# Antibody Fv substitutions against a TIGR02450 family Trp-rich protein

The target, a TIGR02450 family Trp-rich protein from Pseudomonadota: MQRLNHLINSKWTAVRPIDRSRHFELKALQGETRQSAKVVCLMRCVVTRSLIRVCLDELLDEDKWHKGWFRGEAPTKSSESENPE

The starting Fv, numbered sequentially along its heavy (H:) and light (L:) chains: VH: EVQLLESGGGVVQPGGSLRLSCAASGFTFSDYTMNWVRQAPGRGLEWVSAISRSGGSTYYADSVKGRFTISRDNSKNTLYLQMNSLRAEDTAVYYCAKGSDTSSSVDGPRYIDYWGQGTLVTVSS VL: DIVMTQSPLSLPVTPGEPASISCRSSQSLLNSKGLYSLDWYLQKPGQSPQLLIYLSGFLASGVPDRFSGSGSGTDFTLKISRVEAEDVGVYYCMQGLQAPRTFGQGTRLEIK

The two are predicted to dock like this:
Amino acid sequence: MQRLNHLINSKWTAVRPIDRSRHFELKALQGETRQSAKVVCLMRCVVTRSLIRVCLDELLDEDKWHKGWFRGEAPTKSSESENPE
Amino acid sequence: EVQLLESGGGVVQPGGSLRLSCAASGFTFSDYTMNWVRQAPGRGLEWVSAISRSGGSTYYADSVKGRFTISRDNSKNTLYLQMNSLRAEDTAVYYCAKGSDTSSSVDGPRYIDYWGQGTLVTVSS
Amino acid sequence: DIVMTQSPLSLPVTPGEPASISCRSSQSLLNSKGLYSLDWYLQKPGQSPQLLIYLSGFLASGVPDRFSGSGSGTDFTLKISRVEAEDVGVYYCMQGLQAPRTFGQGTRLEIK
Repeated sequence: MQRLNHLINSKWTAVRPIDRSRHFELKALQGETRQSAKVVCLMRCVVTRSLIRVCLDELLDEDKWHKGWFRGEAPTKSSESENPE
Repeated sequence: EVQLLESGGGVVQPGGSLRLSCAASGFTFSDYTMNWVRQAPGRGLEWVSAISRSGGSTYYADSVKGRFTISRDNSKNTLYLQMNSLRAEDTAVYYCAKGSDTSSSVDGPRYIDYWGQGTLVTVSS
Repeated sequence: DIVMTQSPLSLPVTPGEPASISCRSSQSLLNSKGLYSLDWYLQKPGQSPQLLIYLSGFLASGVPDRFSGSGSGTDFTLKISRVEAEDVGVYYCMQGLQAPRTFGQGTRLEIK
């Protein structure tokens, strides 16, 4: 957990709204730190101030979360169009 | 169980071509980025190429740009590497390698979580 | 290209003793999510590489907890608390931050 402490108070945007909001702040990390599937992030909703629990593996999924608070699409250095091929 | 089965390796003369295939099973192939990694005999690992989950973005090591083409057919759960203008230094075992990340971006956080058994490519006169 | 430098390149160890492998990158491996894109692989004799540690310090599935990873910025370490005979092989670090993905030269761990 000490290795991840710099994530505390970081800002995150949900790709799909949760609790009628997309903007969250990571307040705490819980669980086993050696396996990302067992790390739980306590995320505070900016609008409602409610806390939700998000598995770190979900937070790392670019289809579900981006780091930072954004309106619309998160900026990236490169990205693929979501074209079916 | 994740399985990656490479095929298409063999012996070819310099300047020749080969097409490698990798049959994937045990996971939703179209959700993941895929890679080719090679290992020359007695040498270390060298990343060769990566492809996004849809096939829309491709990336290559400088040593293979313009000669190799990565592609995928998500309806057949198959990854390909077309290798043209082969050189002696391309001699290696070629591994099919599954990315861990379901993201559409190849430049995001990526690690390789599963490797195939490899297929040997020998380029010699 | 990000250059990855491992040391030592050869690591003879006595079973039951600890081992430590260093990996240094030519630039920071901090990714956009605030994690370090540094992974460790083990290639046992005659086998394909297998993932050992990802994002600097997470253990891959099925990997014993005698393995640990640490580090930040440009300096990373793989540790084995008590080496066992099955740990013999070549260890590679890899950066996953940007294309081209690049590996260290490998560290050959041998019993003795």

All structures and binding effects here come from computed models of the complex, not from measurements.

## CDR-H3 and the light-chain loops

The first variant puts threonine in place of H:Asp107, asparagine in place of H:Arg110 and arginine in place of L:Leu59. It is predicted to weaken binding relative to the starting design, which remains the incumbent.

H:Asp107 hydrogen-bonds to Ser78 (unprefixed residues are the target's), and threonine loses that bond. H:110 makes no lasting contact either way. L:Arg59 keeps the leucine's backbone hydrogen bond and packing with Arg34, but brings two positive charges together. The Fv also moves, giving up some contacts with Glu80 and Arg3. Repulsion is a plausible cause, though the three substitutions cannot be separated.

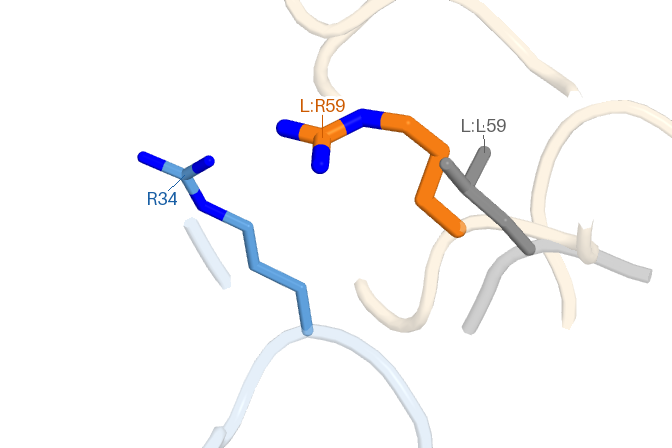
Arginine in place of L:Leu59 beside Arg34, with the old side chain gray, the new one orange and target residues blue. Throughout, dashed lines are the polar contacts of just the one model drawn; the discussion ignores those that don't recur across predictions.

Next comes valine in place of L:Gly57, which is expected to make no real difference and is not kept. Glycine only grazes Arg3 and Arg34, whereas valine rests against Arg3. However, the Fv repositions, and neighboring L:Phe58 loses its own contact with Arg3. In the heavy chain, a hydrogen bond to Asp63 appears while contacts with Glu80 disappear. It looks like an even trade.

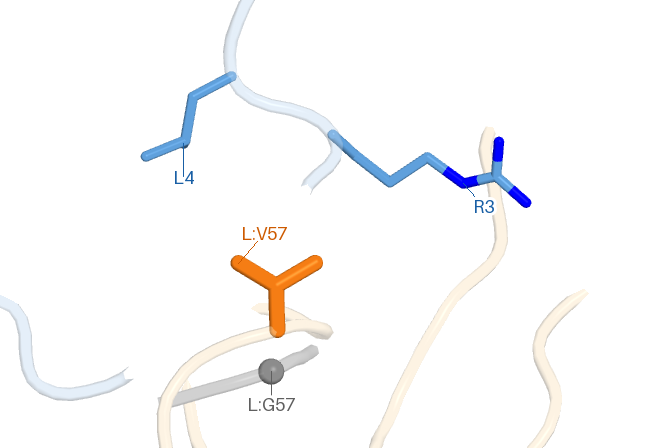
Valine in place of L:Gly57, with target Arg3 and Leu4.

With aspartate in place of L:Ser32, tyrosine in place of L:Gly57 and alanine in place of L:Phe58, the Fv is much less likely to bind, by the model. No reliable arrangement of the complex emerges, so only the old contacts offer clues.

L:Ser32 and L:Gly57 touch the target lightly. L:Phe58, by contrast, lies against Arg3, Leu4, Leu56 and the stretch from Thr33 to Ser36, a surface alanine is far too small to cover. That is my main suspect, but the bulky tyrosine or an acid near Glu62 could contribute.

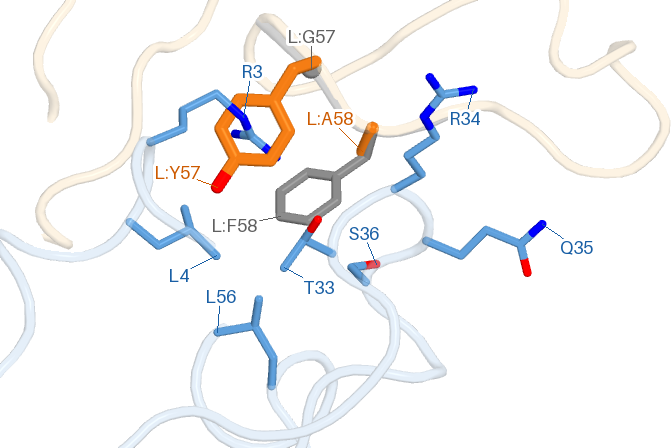
Alanine in place of L:Phe58 and tyrosine in place of L:Gly57, overlaid on the earlier pose with Arg3, Leu4, Thr33 to Ser36 and Leu56.

Histidine in place of L:Leu35, on its own, is predicted to weaken binding severely. This CDR-L1 leucine sits against Leu60, on a target helix, and with histidine the model cannot place the Fv convincingly. The likely explanation is that a rigid, polar ring fits poorly where two aliphatic side chains meet. The starting design is still the incumbent.

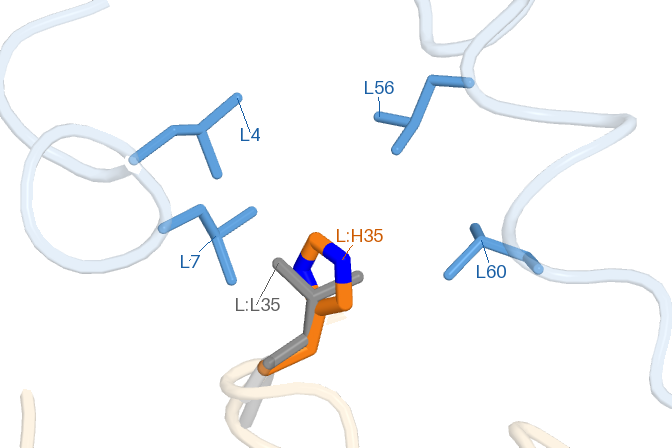
Histidine in place of L:Leu35, overlaid on the earlier pose with Leu4, Leu7, Leu56 and Leu60.

## The target's N-terminal helix and acidic tail

Another variant combines serine in place of H:Gly56, asparagine in place of H:Asp107 and glutamate in place of L:Ser56. It is predicted to strengthen binding and becomes the incumbent, with all three carried forward.

L:Ser56 has no regular partner, but glutamate forms a salt bridge with Arg3 in the N-terminal helix. H:Ser56 drops the glycine's faint contact with Glu80. H:Asn107 gives up the hydrogen bond to Ser78 and merely brushes Glu82. The salt bridge is the most visible gain, although removing a negative charge near the acidic tail may also matter. Neither is tested alone.

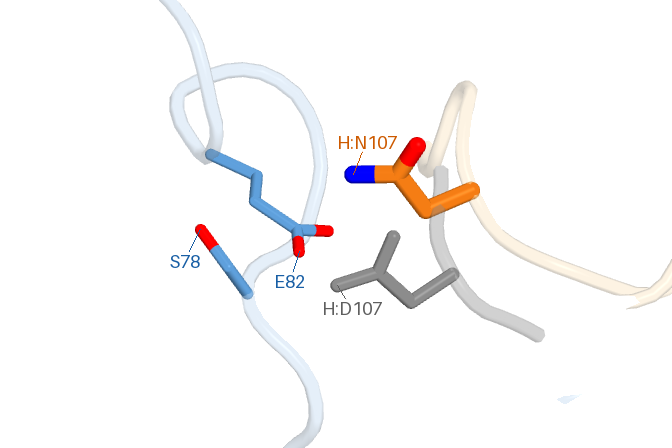
Asparagine in place of H:Asp107, with target Ser78 and Glu82.

Asparagine in place of H:Ser105, histidine in place of L:Ser32 and leucine in place of L:Tyr54 are together expected to hurt badly, so the incumbent stands.

L:Tyr54, a framework residue, leans on Ser36 and hydrogen-bonds to both its side chain and its backbone. Leucine has no hydroxyl and hardly reaches it. H:Asn105 also loses the serine's bond to the backbone of Ser78. L:His32 gains a hydrogen bond to Glu62, and L:Lys33 a salt bridge with it, but these apparently cannot make up for the losses.

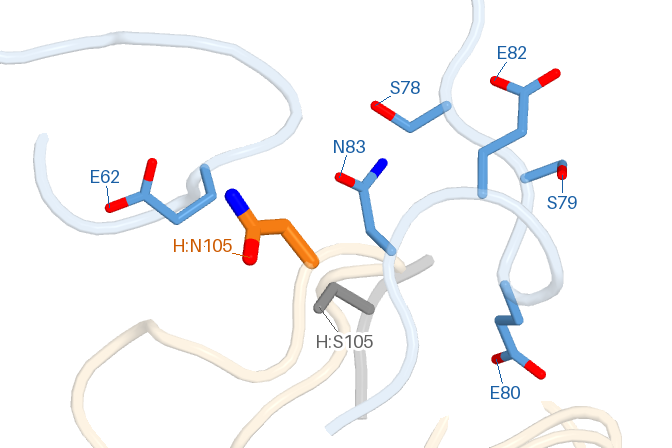
Asparagine in place of H:Ser105, with Glu62, Ser78 to Glu80, Glu82 and Asn83.

Tyrosine in place of L:Gly34 makes the Fv less likely to bind, by the model, and is discarded. The backbone hydrogen bond to His6 survives, and the ring adds packing against Leu7, Ser10 and Lys67, so the contacts do not explain the result. Glycine may permit a loop shape that larger residues strain. In any case, touching more of the target does not guarantee a better prediction.

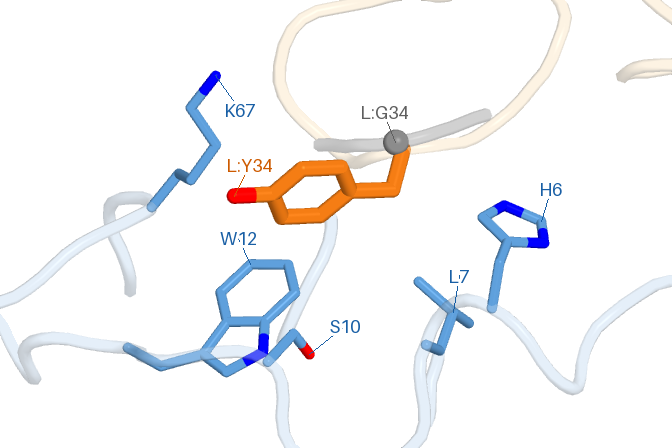
Tyrosine in place of L:Gly34, with His6, Leu7, Ser10, Trp12 and Lys67.

In CDR-H2, a variant has serine in place of H:Arg53, threonine in place of H:Ser54 and phenylalanine in place of H:Tyr59. Predicted binding is about unchanged, and the incumbent stays.

The salt bridge from H:Arg53 to Asp63 goes, and H:54 has no stable contact before or after. Phenylalanine settles against Asn83, which the tyrosine only skims. The Fv shifts as well, losing the backbone hydrogen bond from L:Gly57 to Arg3. Either the salt bridge contributes little, or the other changes offset its loss.

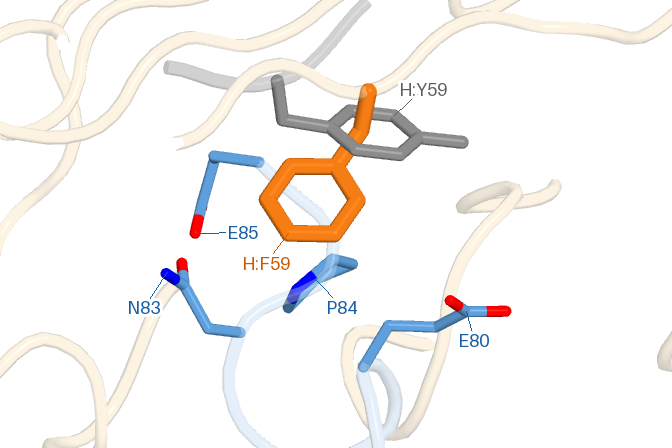
Phenylalanine in place of H:Tyr59, with Glu80, Asn83, Pro84 and Glu85.

## The surface around Arg3 and Ser36

Combining arginine in place of H:Ser56, aspartate in place of L:Tyr54 and leucine in place of L:Phe58 is predicted to weaken binding sharply. The model finds no trustworthy binding mode.

H:Ser56 has no contact to lose, but both light-chain substitutions remove rings that meet the target around Ser36. Aspartate is probably too short to reproduce the tyrosine's hydrogen bonds, and leucine, though hydrophobic, lacks the broad face of phenylalanine. Their separate costs are unknown.

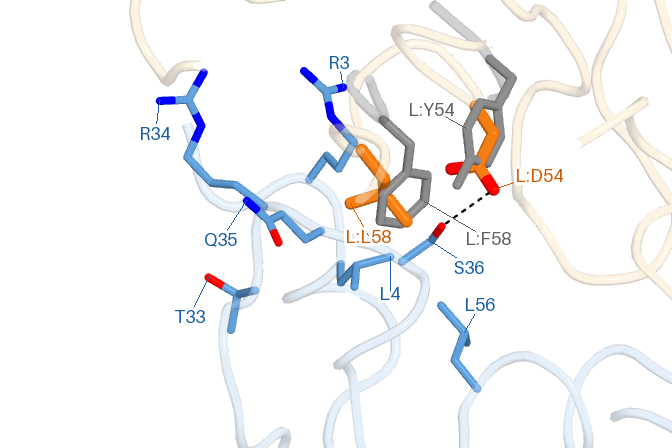
Leucine in place of L:Phe58 and aspartate in place of L:Tyr54, with Arg3, Leu4, Thr33 to Ser36 and Leu56.

Lysine in place of L:Gly57 is expected to hurt, and the incumbent keeps its glycine. Lysine retains the backbone hydrogen bond to Arg3, adds a bond to that residue's backbone and lies against it. Meanwhile the Fv moves and L:Phe58 loses Arg3. Valine displaced the same contact in the starting design at no net cost, so that loss alone is an unconvincing explanation. The extra length, or a positive charge beside Arg3, may be the difference.

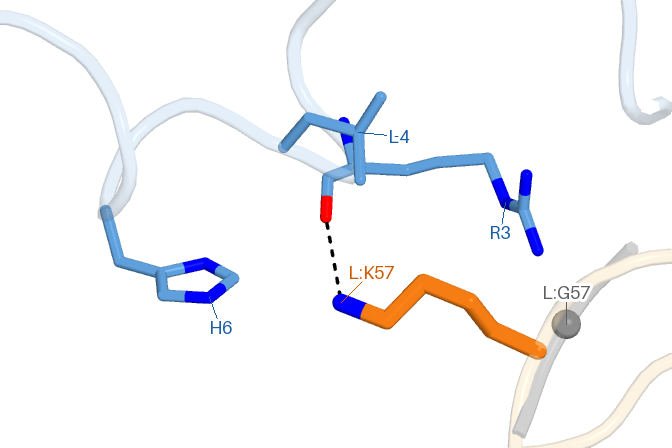
Lysine in place of L:Gly57, with Arg3, Leu4 and His6.

The next variant carries aspartate in place of H:Arg53, arginine in place of H:Asn107 and threonine in place of L:Phe58. By the model, it is far less likely to bind than the incumbent.

H:Arg107 forms a salt bridge with Glu82, while H:Asp53 loses the one with Asp63. Of the phenylalanine's wide footprint, threonine keeps only Leu4. As the Fv reorients, L:Leu35 leaves Leu60, and L:Tyr54 loses its packing and side-chain hydrogen bond with Ser36. New hydrogen bonds form to Asp57, Lys64 and Lys67, but scattered polar contacts seem a poor replacement for the light chain's close fit.

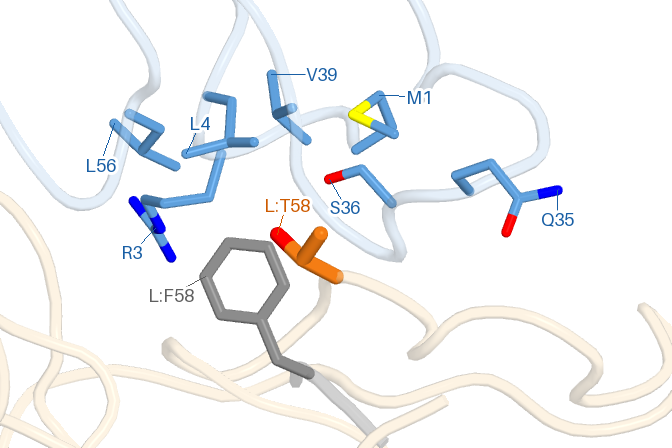
Threonine in place of L:Phe58, with Met1, Arg3, Leu4, Gln35, Ser36, Val39 and Leu56.

## The heavy-chain loops and the Arg34 loop

Taken alone, arginine in place of H:Ser56 is expected neither to help nor to hurt, and it is not adopted. Neither side chain engages the target consistently, despite the acidic tail nearby. This suggests that when the same arginine accompanied substitutions at L:Tyr54 and L:Phe58, the large predicted loss came from the light chain.

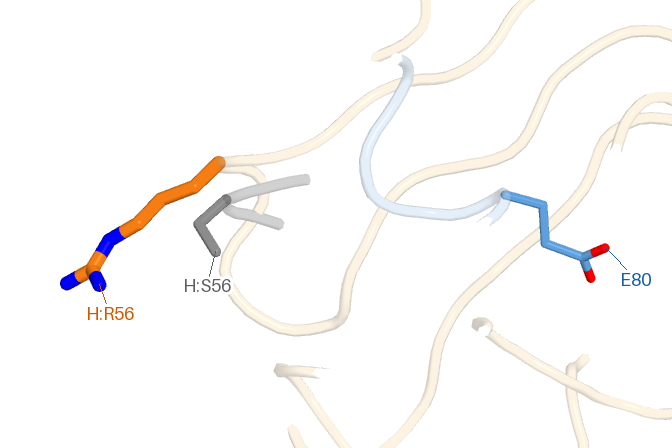
Arginine in place of H:Ser56, with target Glu80.

Tyrosine in place of L:Leu59 is predicted to strengthen binding, and this variant takes over as the incumbent. Like leucine, it lies along Arg34 and keeps the backbone-to-backbone hydrogen bond.

The differences show up around it. L:Phe58 regains contact with Thr33, the backbone of L:Val63 bonds to Arg34, and L:Asp65 trades a backbone hydrogen bond for a salt bridge with that arginine. An aromatic face suits a guanidinium group and may hold Arg34 where the framework can reach it. That reading also fits the earlier variant with arginine here, which offered a like charge instead.

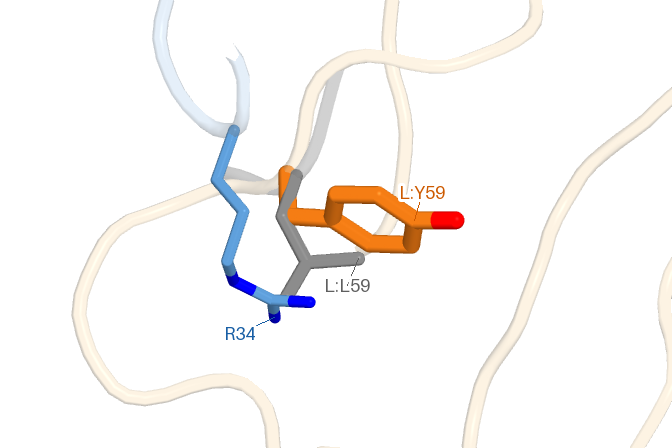
Tyrosine in place of L:Leu59, with target Arg34.

A variant with isoleucine in place of H:Ser103, proline in place of L:Gly57 and leucine in place of L:Phe58 is expected to hurt a great deal, and is dropped.

Isoleucine loses the serine's light contact with the acidic run from Asp61 to Asp63. Proline touches Arg3 and Leu4 but loses the backbone hydrogen bond to Arg3, consistent with its lack of an amide hydrogen. L:Leu58 reaches only Ser36 and Leu56. The Fv shifts, and although L:Tyr59 and L:Lys33 gain hydrogen bonds, others to Ser36, Glu62 and Asp63 break. A shrunken L:58 is again a likely contributor.

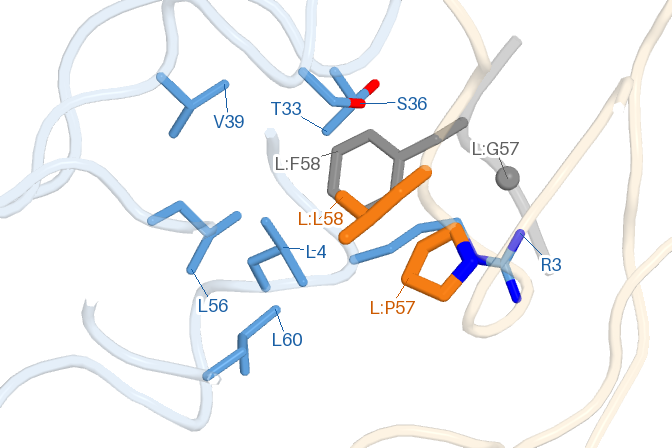
Leucine in place of L:Phe58 and proline in place of L:Gly57, with Arg3, Leu4, Thr33, Ser36, Val39, Leu56 and Leu60.

Histidine in place of H:Val106 leaves predicted binding much the same, so the incumbent holds. Valine makes only glancing contact with Glu82, and histidine finds no persistent partner. This CDR-H3 position seems to contribute little with either residue.

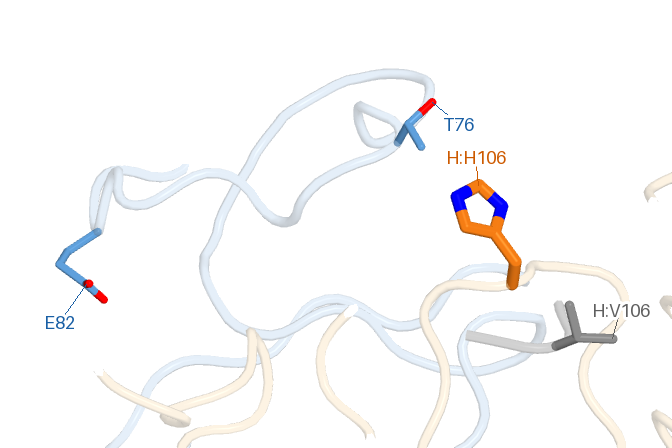
Histidine in place of H:Val106, with Thr76 and Glu82.

## The whole interface

The best design carries H:Ser56, H:Asn107, L:Glu56 and L:Tyr59. Its interface is modelled with confidence, and it is predicted to bind far better than the starting Fv.

Its sequence is: VH: EVQLLESGGGVVQPGGSLRLSCAASGFTFSDYTMNWVRQAPGRGLEWVSAISRSGSSTYYADSVKGRFTISRDNSKNTLYLQMNSLRAEDTAVYYCAKGSDTSSSVNGPRYIDYWGQGTLVTVSS VL: DIVMTQSPLSLPVTPGEPASISCRSSQSLLNSKGLYSLDWYLQKPGQSPQLLIYLEGFYASGVPDRFSGSGSGTDFTLKISRVEAEDVGVYYCMQGLQAPRTFGQGTRLEIK

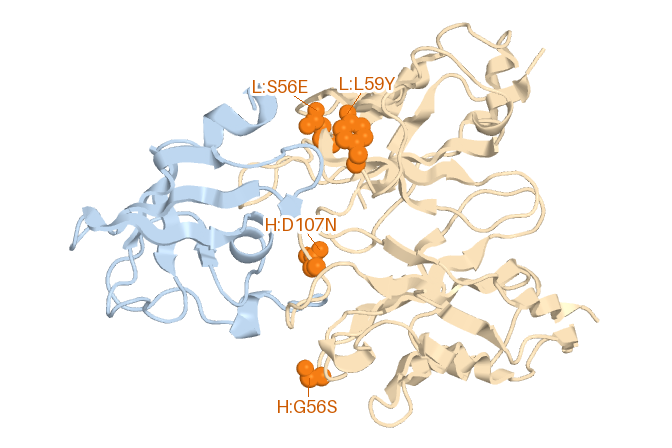
The final complex, with the target pale blue, the binder pale orange and side chains that differ from the start as orange spheres.

The predictions favor an interface carried mainly by the light chain. They favor a broad aromatic at L:58, spanning Leu4, Leu56 and the Thr33 to Ser36 stretch, and a tyrosine at L:54 to hydrogen-bond with Ser36. Every variant replacing either fares much worse, though always with other substitutions present. Single substitutions support an aliphatic L:Leu35 against Leu60, glycine at L:34 beside His6, and tyrosine at L:59 along Arg34. L:Lys33, never varied, lies against Trp12 and pairs with Glu62.

Around Arg3 and Arg34, the models favor acidic partners such as L:Glu56 and L:Asp65. The heavy chain meets the acidic loop and tail and appears more tolerant, at least at H:56 and H:106. The predictions argue against positive charge at L:57 or L:59, a polar ring at L:35, bulk at L:34, and giving up the light chain's aromatic contacts for polar bonds elsewhere.